Designing a minibinder against a Hepatospora eriocheir protein

The target is an FAD/NAD(P)-binding domain-containing protein from Hepatospora eriocheir.

Target sequence: MIVLVGNSPATTICAIYLKTANKKVFVIRDDSELGYKTTVLPGYKGTQSEYNNECFRQAINIVGEENYLECKSTEIVVGEKNIIVNNRKIDFNLLVVDSHETYQINDKNIISVVNFMKDHEGLTDEVYNEAIILASMGCKIAYMIKEMKIE

Starting binder: SAAERRLARRLDRALRGAARAARRVQRLERRRGRASRRDRGRIEGLRSLIRGQQEIPNDPVLTPLQRRALRFLFDAQAEYIEARLDRVERAIR

Predicted starting complex, target first:
């Protein structure tokens, strides 16, 4: 089981690509701030929130509603190999989070989007804050996980 | 301008189509061991689509920031999808 926790295009795109690669996926949309822009989307008339909601709508359609939930970040408790949300325990082999600092995690079985982005020197702070870059990171993380051959 | 409107439509289709592209690859992967010459045509069609999307960032109406970000996205998508298509293509005999 791969659990993804976040509120960004990195979460949704990664989930889509992992699920369509026949991985067992569970998605938790938290209430993290939308800290990204959509300024590189010429001709897009929607807000950040509308773009993010559309990404999650597509991800839920692919992952299945039984493998999805929404909650506040304060309702999430992350253990070594499980996550607890509103008295529901979800076991994981791998956890993908937008930022490991939100949940105070420092474990080998955790991939942080923020840390992953730091490994791509040449990105500027200006570029880091774009929805499209977060989506790109979701793609790259899914590829890395597929190469790790984790179920 | 007409050029800007054309780019916007092309980009909207590319961005909204990511899930559909992933499902098309998944369907091809599920046919392994029963792949046919028609499936090679489907694989090549999807490669052409993905590579065509990689050309979107070359449009001269884009700002440097827009170009960098879109190139990063479409190159990442192409890398992921083409690696999966390569695996499917190797299974065709």
């Amino acid at each position: 089981m791969i659990v993804l926790v976040g509120n960004s295009p990195a979460t949704t795109i990664c989930a889509i690509y992992l699920k369509t690669a026949n991985k067992k996926v569970f998605v938790i949309r938290d209430d993290s701030e939308l800290g990204y822009k959509t300024t590189v989307l010429p001709g897009y008339k929607g807000t950040q929130s509308e773009y993010n909601n559309e990404c999650f709508r597509q991800a839920i359609n692919i992952v299945g509603e039984e493998n999805y939930l929404e909650c506040k970040s304060t309702e999430i408790v992350v253990g070594e190999k499980n996550i607890i949300v509103n008295n529901r325990k979800i076991d994981f082999n791998l956890l993908v989070v937008d930022s490991h600092e939100t949940y105070q995690i420092n474990d080998k079985n955790i991939i942080s989007v923020v840390n992953f982005m730091k490994d791509h020197e040449g990105l500027t702070d200006e570029v880091y804050n774009e929805a499209i870059i977060l989506a790109s990171m979701g793609c790259k993380i899914a590829y890395m996980i597929k190469e790790m051959k984790i179920e | 301008s007409a050029a800007e409107r054309r780019l916007a439509r092309r980009l909207d289709r590319a961005l909204r189509g990511a899930a559909r592209a992933a499902r098309r690859v998944q369907r091809l992967e599920r046919r392994r061991g029963r792949a046919s010459r028609r499936d090679r045509g489907r694989i090549e069609g999807l490669r052409s689509l993905i590579r065509g999307q990689q050309e979107i960032p070359n449009d001269p109406v884009l700002t440097p920031l827009q170009r960098r970000a879109l190139r990063f996205l479409f190159d990442a998508q192409a890398e992921y999808i083409e690696a999966r298509l390569d695996r499917v293509e190797r299974a065709i005999r």

All structures and binding effects here are computed by a model rather than measured.

What does L70M, in the binder's third helix, do to the starting design?

Prediction: Computed binding goes up, and the variant becomes the working design. Leucine only grazes the target's I132, whereas methionine rests against both I132 and P42. Its longer, flexible side chain may reach these nonpolar neighbours more easily.

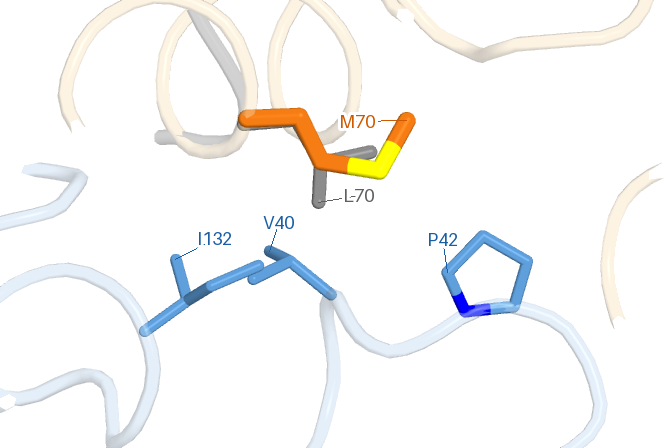
L70M near the target's V40, P42 and I132, with the old side chain gray, the new one orange and target residues blue. Dashes in these pictures mark polar contacts in a single prediction; the discussion ignores those that don't recur across predictions.

How does Q26A, in the first helix, compare?

Prediction: It scores far below the working design and is dropped. Glutamine lies against the target's T20 and N22 and hydrogen bonds to N22. Alanine hardly reaches either and has no polar group to offer, which probably accounts for the loss.

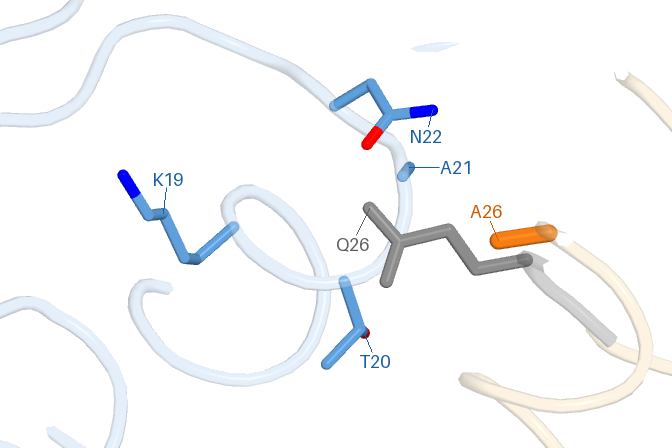
Q26A beside the target's K19, T20, A21 and N22.

What happens with L73F, in the third helix?

Prediction: The modelled interface deteriorates sharply, so leucine stays. Phenylalanine keeps leucine's contacts with the target's I132, A135 and S136 and adds C139. Elsewhere, however, the binder's Q26 loses its packing against target N22, and binder R30 loses its hydrogen bond to the same residue. The rigid ring may be too bulky to fit without shifting the binder.

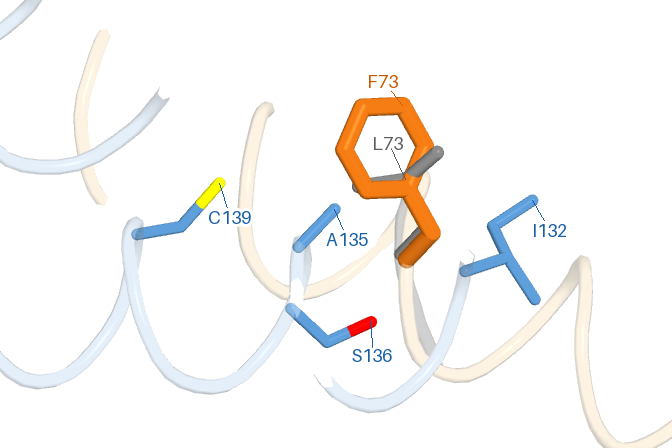
L73F with the target's I132, A135, S136 and C139.

Does A91R, near the binder's C-terminus, make a difference?

Prediction: The variant is expected to be a much weaker binder and is set aside. Neither alanine nor arginine makes lasting contact with the target. Farther off, the binder's R23 picks up target I62 while its Q26 loses packing against target N22, but these shifts do not explain so large a drop.

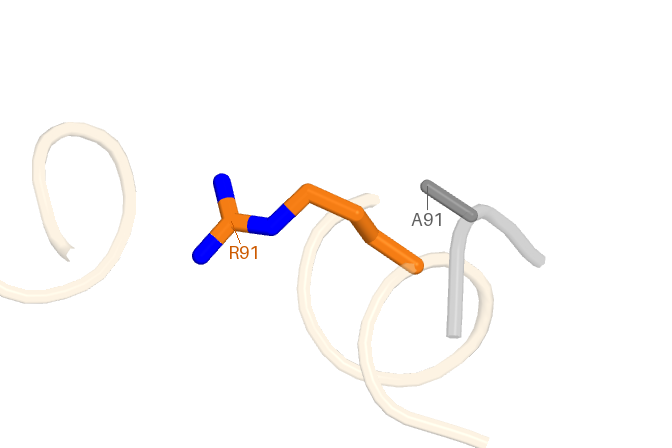
A91R, with no target residue close enough to be drawn.

How does the first helix take A19E/Q26Y?

Prediction: The pair comes out far behind and is not kept. The model cannot place this variant with confidence, so its contacts are unknown. In the working design, A19 lightly touches the target's nonpolar I16 and I62, an awkward setting for a charge, and Q26 hydrogen bonds to target N22. Either substitution could be responsible, although Q26A has already suggested that position 26 is sensitive.

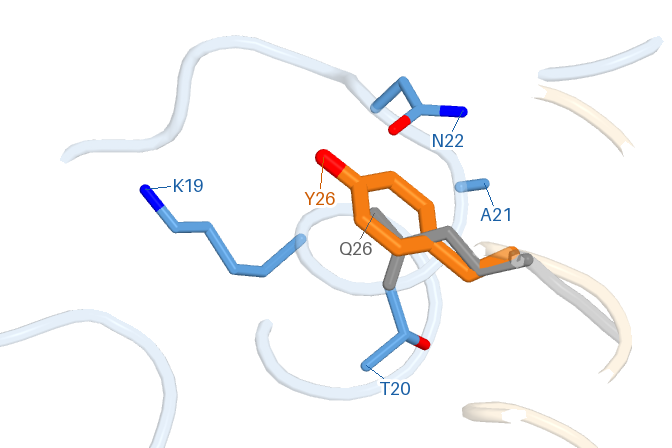
Q26Y, with the variant laid onto the earlier design's pose, near the target's K19, T20, A21 and N22.

What comes of A69L, in the third helix?

Prediction: Computed binding goes down, and alanine is retained. Alanine sits against the target's V40, while leucine meets V127, E130, I132 and I133 instead. Meanwhile the binder's L65 comes away from target E126 and V127, and binder R68 loses its salt bridge to E126. The larger side chain seems to make its contacts at its neighbours' expense.

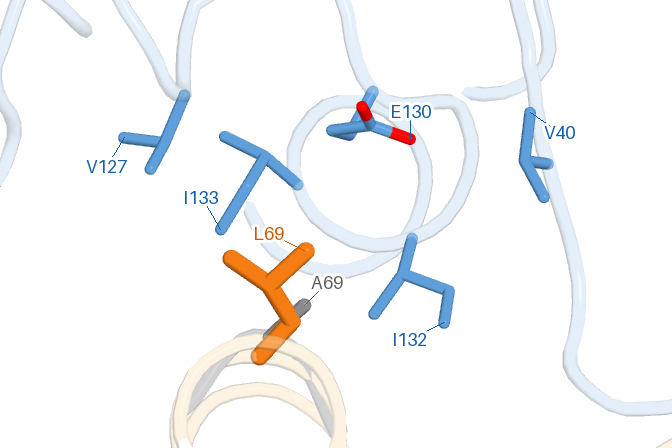
A69L among the target's V40, V127, E130, I132 and I133.

Where does F72M/R87D, both in the third helix, leave the design?

Prediction: The modelled interface improves, and both substitutions join L70M in the working design. Methionine keeps phenylalanine's nonpolar contacts with the target's L123 and I133 but gives up G122. At position 87, the charge reversal exchanges a salt bridge to target E147 for one to K146.

The binder's A69 also settles against target I132 and I133, while binder R68 and E79 lose their salt bridges. A more pliable side chain at 72 and an acid facing K146 are both plausible benefits, but neither is tested alone.

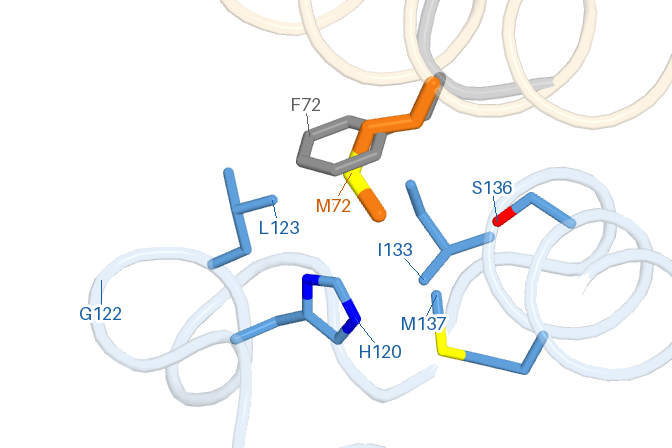
F72M with the target's H120, G122, L123, I133, S136 and M137.

What is the effect of Y80V, in the third helix?

Prediction: It scores below the working design, so tyrosine remains. Tyrosine hydrogen bonds to the backbone of the target's Y17 and nestles among Y17, A142, Y143 and K146. Valine still touches Y17 and Y143 and adds C139, but loses A142, K146 and the hydrogen bond. The site appears to suit a long aromatic side chain with a polar tip.

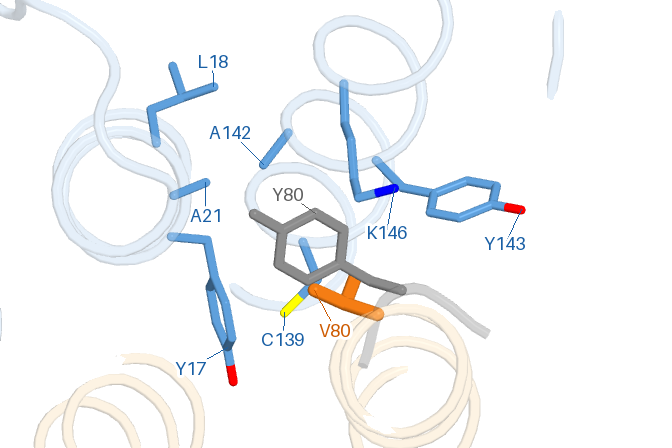
Y80V with the target's Y17, L18, A21, C139, A142, Y143 and K146.

And Q26R/Y80I, with one substitution each in the first and third helices?

Prediction: This variant is expected to be a far weaker binder and is discarded. No reliable bound structure emerges for it. It replaces both the glutamine that hydrogen bonds to the target's N22 and the tyrosine that hydrogen bonds to the backbone of target Y17. The result agrees with the earlier losses at each position, though it cannot separate their effects.

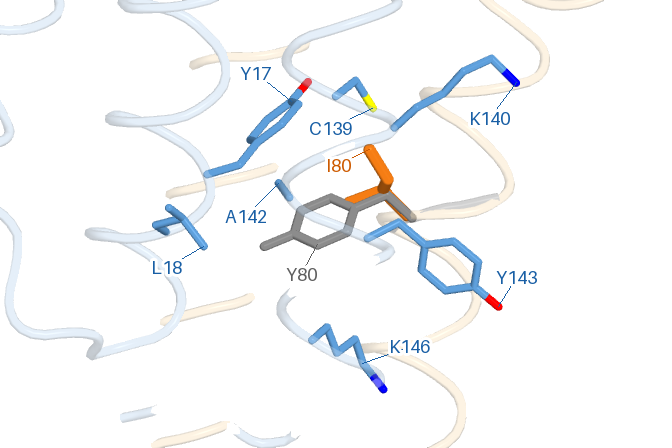
Y80I, with the variant overlaid on the earlier design's pose, near the target's Y17, L18, C139, K140, A142, Y143 and K146.

How does R84K, in the third helix, fare?

Prediction: Computed binding falls steeply, and arginine stays. Arginine hydrogen bonds to the backbone of the target's T20 and lies against A21 and K146, whereas lysine keeps only the K146 contact. The binder's A22 and A83 also lose touch with target Y17 and Y143, respectively. Since the charge is unchanged, the reach and hydrogen bonding of arginine's guanidinium group are probably what matter.

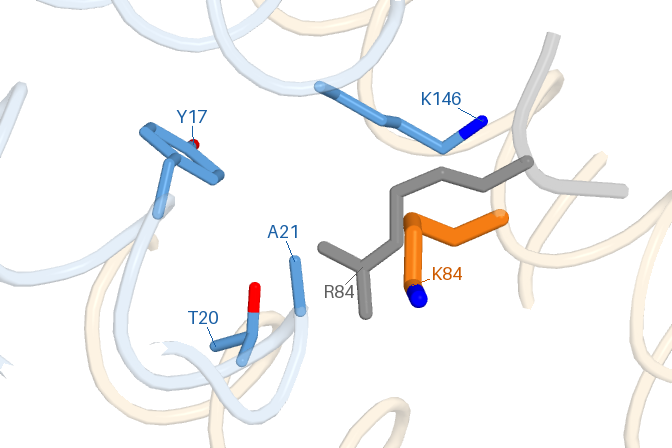
R84K beside the target's Y17, T20, A21 and K146.

What does A76L, midway along the third helix, bring?

Prediction: It comes out well behind the working design and is not carried forward. Leucine keeps alanine's contact with the target's K140 and adds S136, and new contacts appear elsewhere, including a salt bridge from binder R16 to target E54. These gains do not explain the outcome. One possibility is that only a small residue fits comfortably this close to the target's helix.

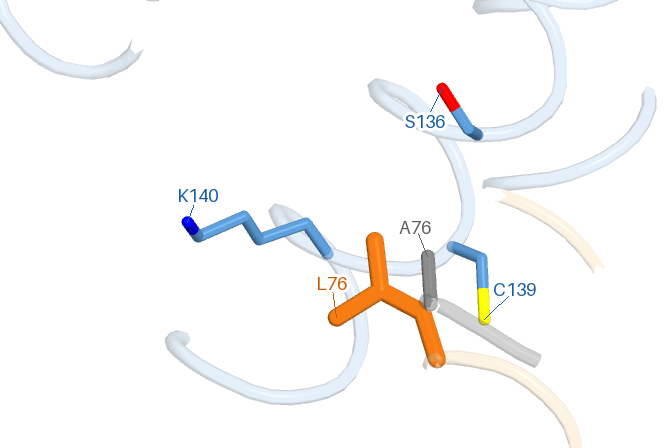
A76L facing the target's S136, C139 and K140.

What if position 84 reverses its charge, with R84E?

Prediction: The modelled interface deteriorates badly, leaving the working design unchanged. Glutamate forms a salt bridge with the target's K146, but loses arginine's hydrogen bond to the T20 backbone and its contact with A21. Lysine loses those same interactions, which suggests that they matter more here than pairing charges.

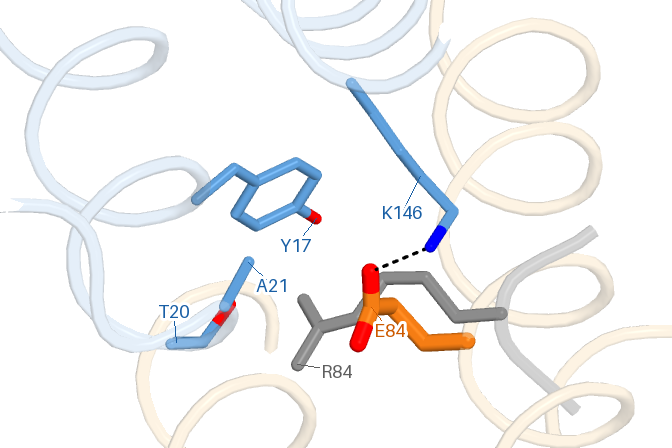
R84E beside the target's Y17, T20, A21 and K146.

How does A19P/M72K, spanning the first and third helices, turn out?

Prediction: It scores about level with the working design and is not adopted. Proline sits more snugly than alanine against the target's I16, Q58 and I62, though prolines tend to strain helices. Lysine at 72 keeps methionine's contact with target I133 and trades L123 for a salt bridge to E121. Both may be tolerated, or a gain at one site may cancel a loss at the other.

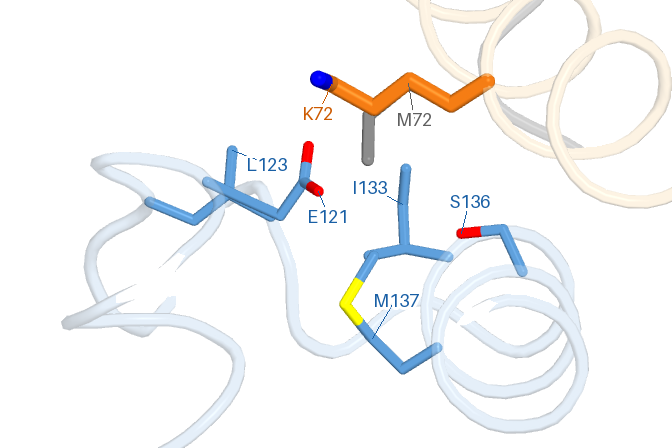
M72K with the target's E121, L123, I133, S136 and M137.

What happens when M70L restores the original residue at position 70?

Prediction: The variant comes out ahead and becomes the working design. Leucine holds on to the target's I132 but gives up methionine's contact with P42. The binder's L62 now meets P42, its A19 packs against target I16, and its R16 gains a backbone hydrogen bond with target Q58. Methionine was preferred before F72M/R87D, so the better choice may depend on the surrounding sequence, or the reversal may reflect variability in the predictions.

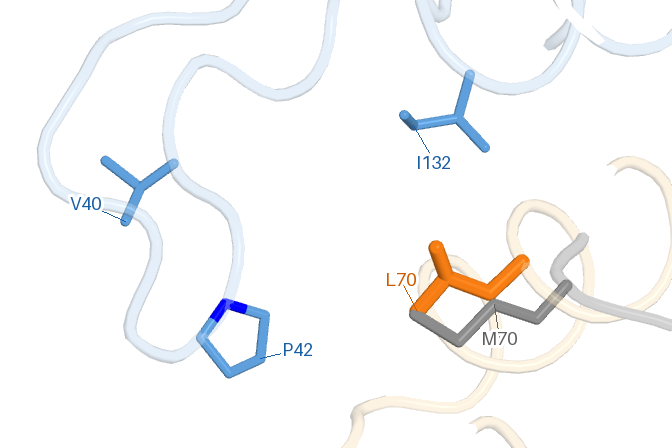
M70L near the target's V40, P42 and I132.

How does A19E/E79F, again in the first and third helices, compare?

Prediction: It scores far below the working design and is dropped. Alanine at 19 contacts the target's I16, Q58 and I62, while glutamate keeps only I16. Phenylalanine at 79 leans on target Y143 just as glutamate did. The binder's R16 and R84 also lose hydrogen bonds to target Q58 and Y17, respectively. Both variants containing A19E fare poorly, hinting that a charge is unwelcome there, but each carries a second substitution.

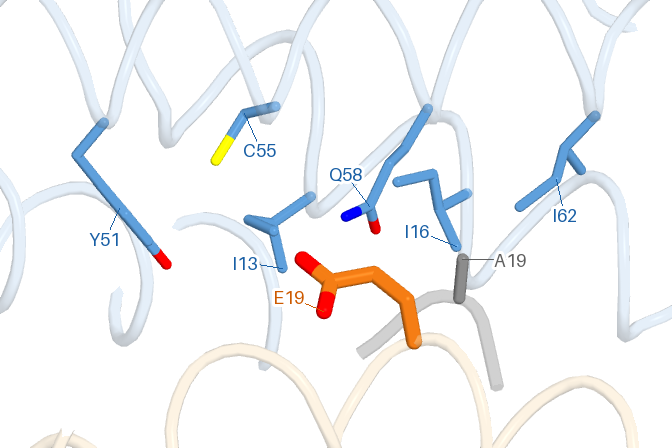
A19E among the target's I13, I16, Y51, C55, Q58 and I62.

What does L65I/Q66Y do at the start of the third helix?

Prediction: Computed binding goes down sharply, and neither substitution is kept. Isoleucine loses leucine's contact with the target's E130 and finds no stable replacement. Tyrosine keeps glutamine's contact with target P42 and adds L41. Farther away, the binder's Q26 loses a hydrogen bond to the target's T20 backbone, and its A19 and A76 lose packing. The new shapes may shift the whole binder, but neither can be singled out.

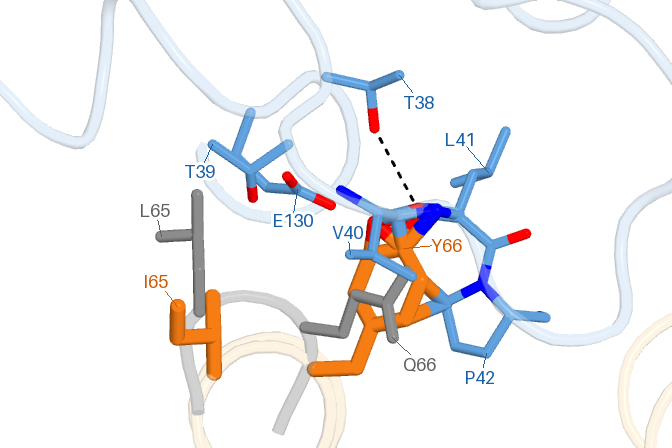
Q66Y and L65I with the target's T38, T39, V40, L41, P42 and E130.

The best design overall is the one from round 14. With position 70 back to leucine, it differs from the start only by F72M/R87D, yet it scores far above it and has a confidently predicted interface.

Final binder: SAAERRLARRLDRALRGAARAARRVQRLERRRGRASRRDRGRIEGLRSLIRGQQEIPNDPVLTPLQRRALRMLFDAQAEYIEARLDDVERAIR

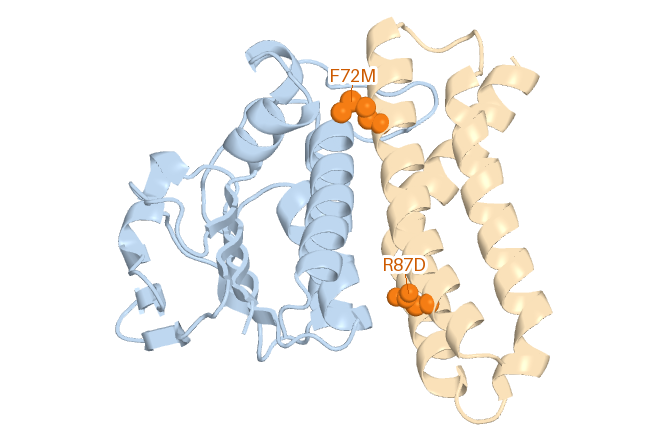
The whole final complex, with the target pale blue, the binder pale orange and the side chains that differ from the start as orange spheres.

The predictions favor a binder that keeps Q26, Y80 and R84 to hydrogen bond with the target's stretch from Y17 to N22, much of it through backbone atoms. Along the target helix bearing I132, I133 and S136, they favor leucine at binder position 73, small alanines at 69 and 76, and leucine or methionine at 70, depending on context. Methionine at 72 and aspartate at 87, facing target K146, are favored as a pair.

They argue against added bulk at binder positions 69, 73 and 76, and against replacing Q26, Y80 or R84, even with a residue of the same charge. A91R and L65I/Q66Y are also disfavored, as is, more tentatively, an acid at 19. Extra contacts alone are a poor guide to predicted binding on this target.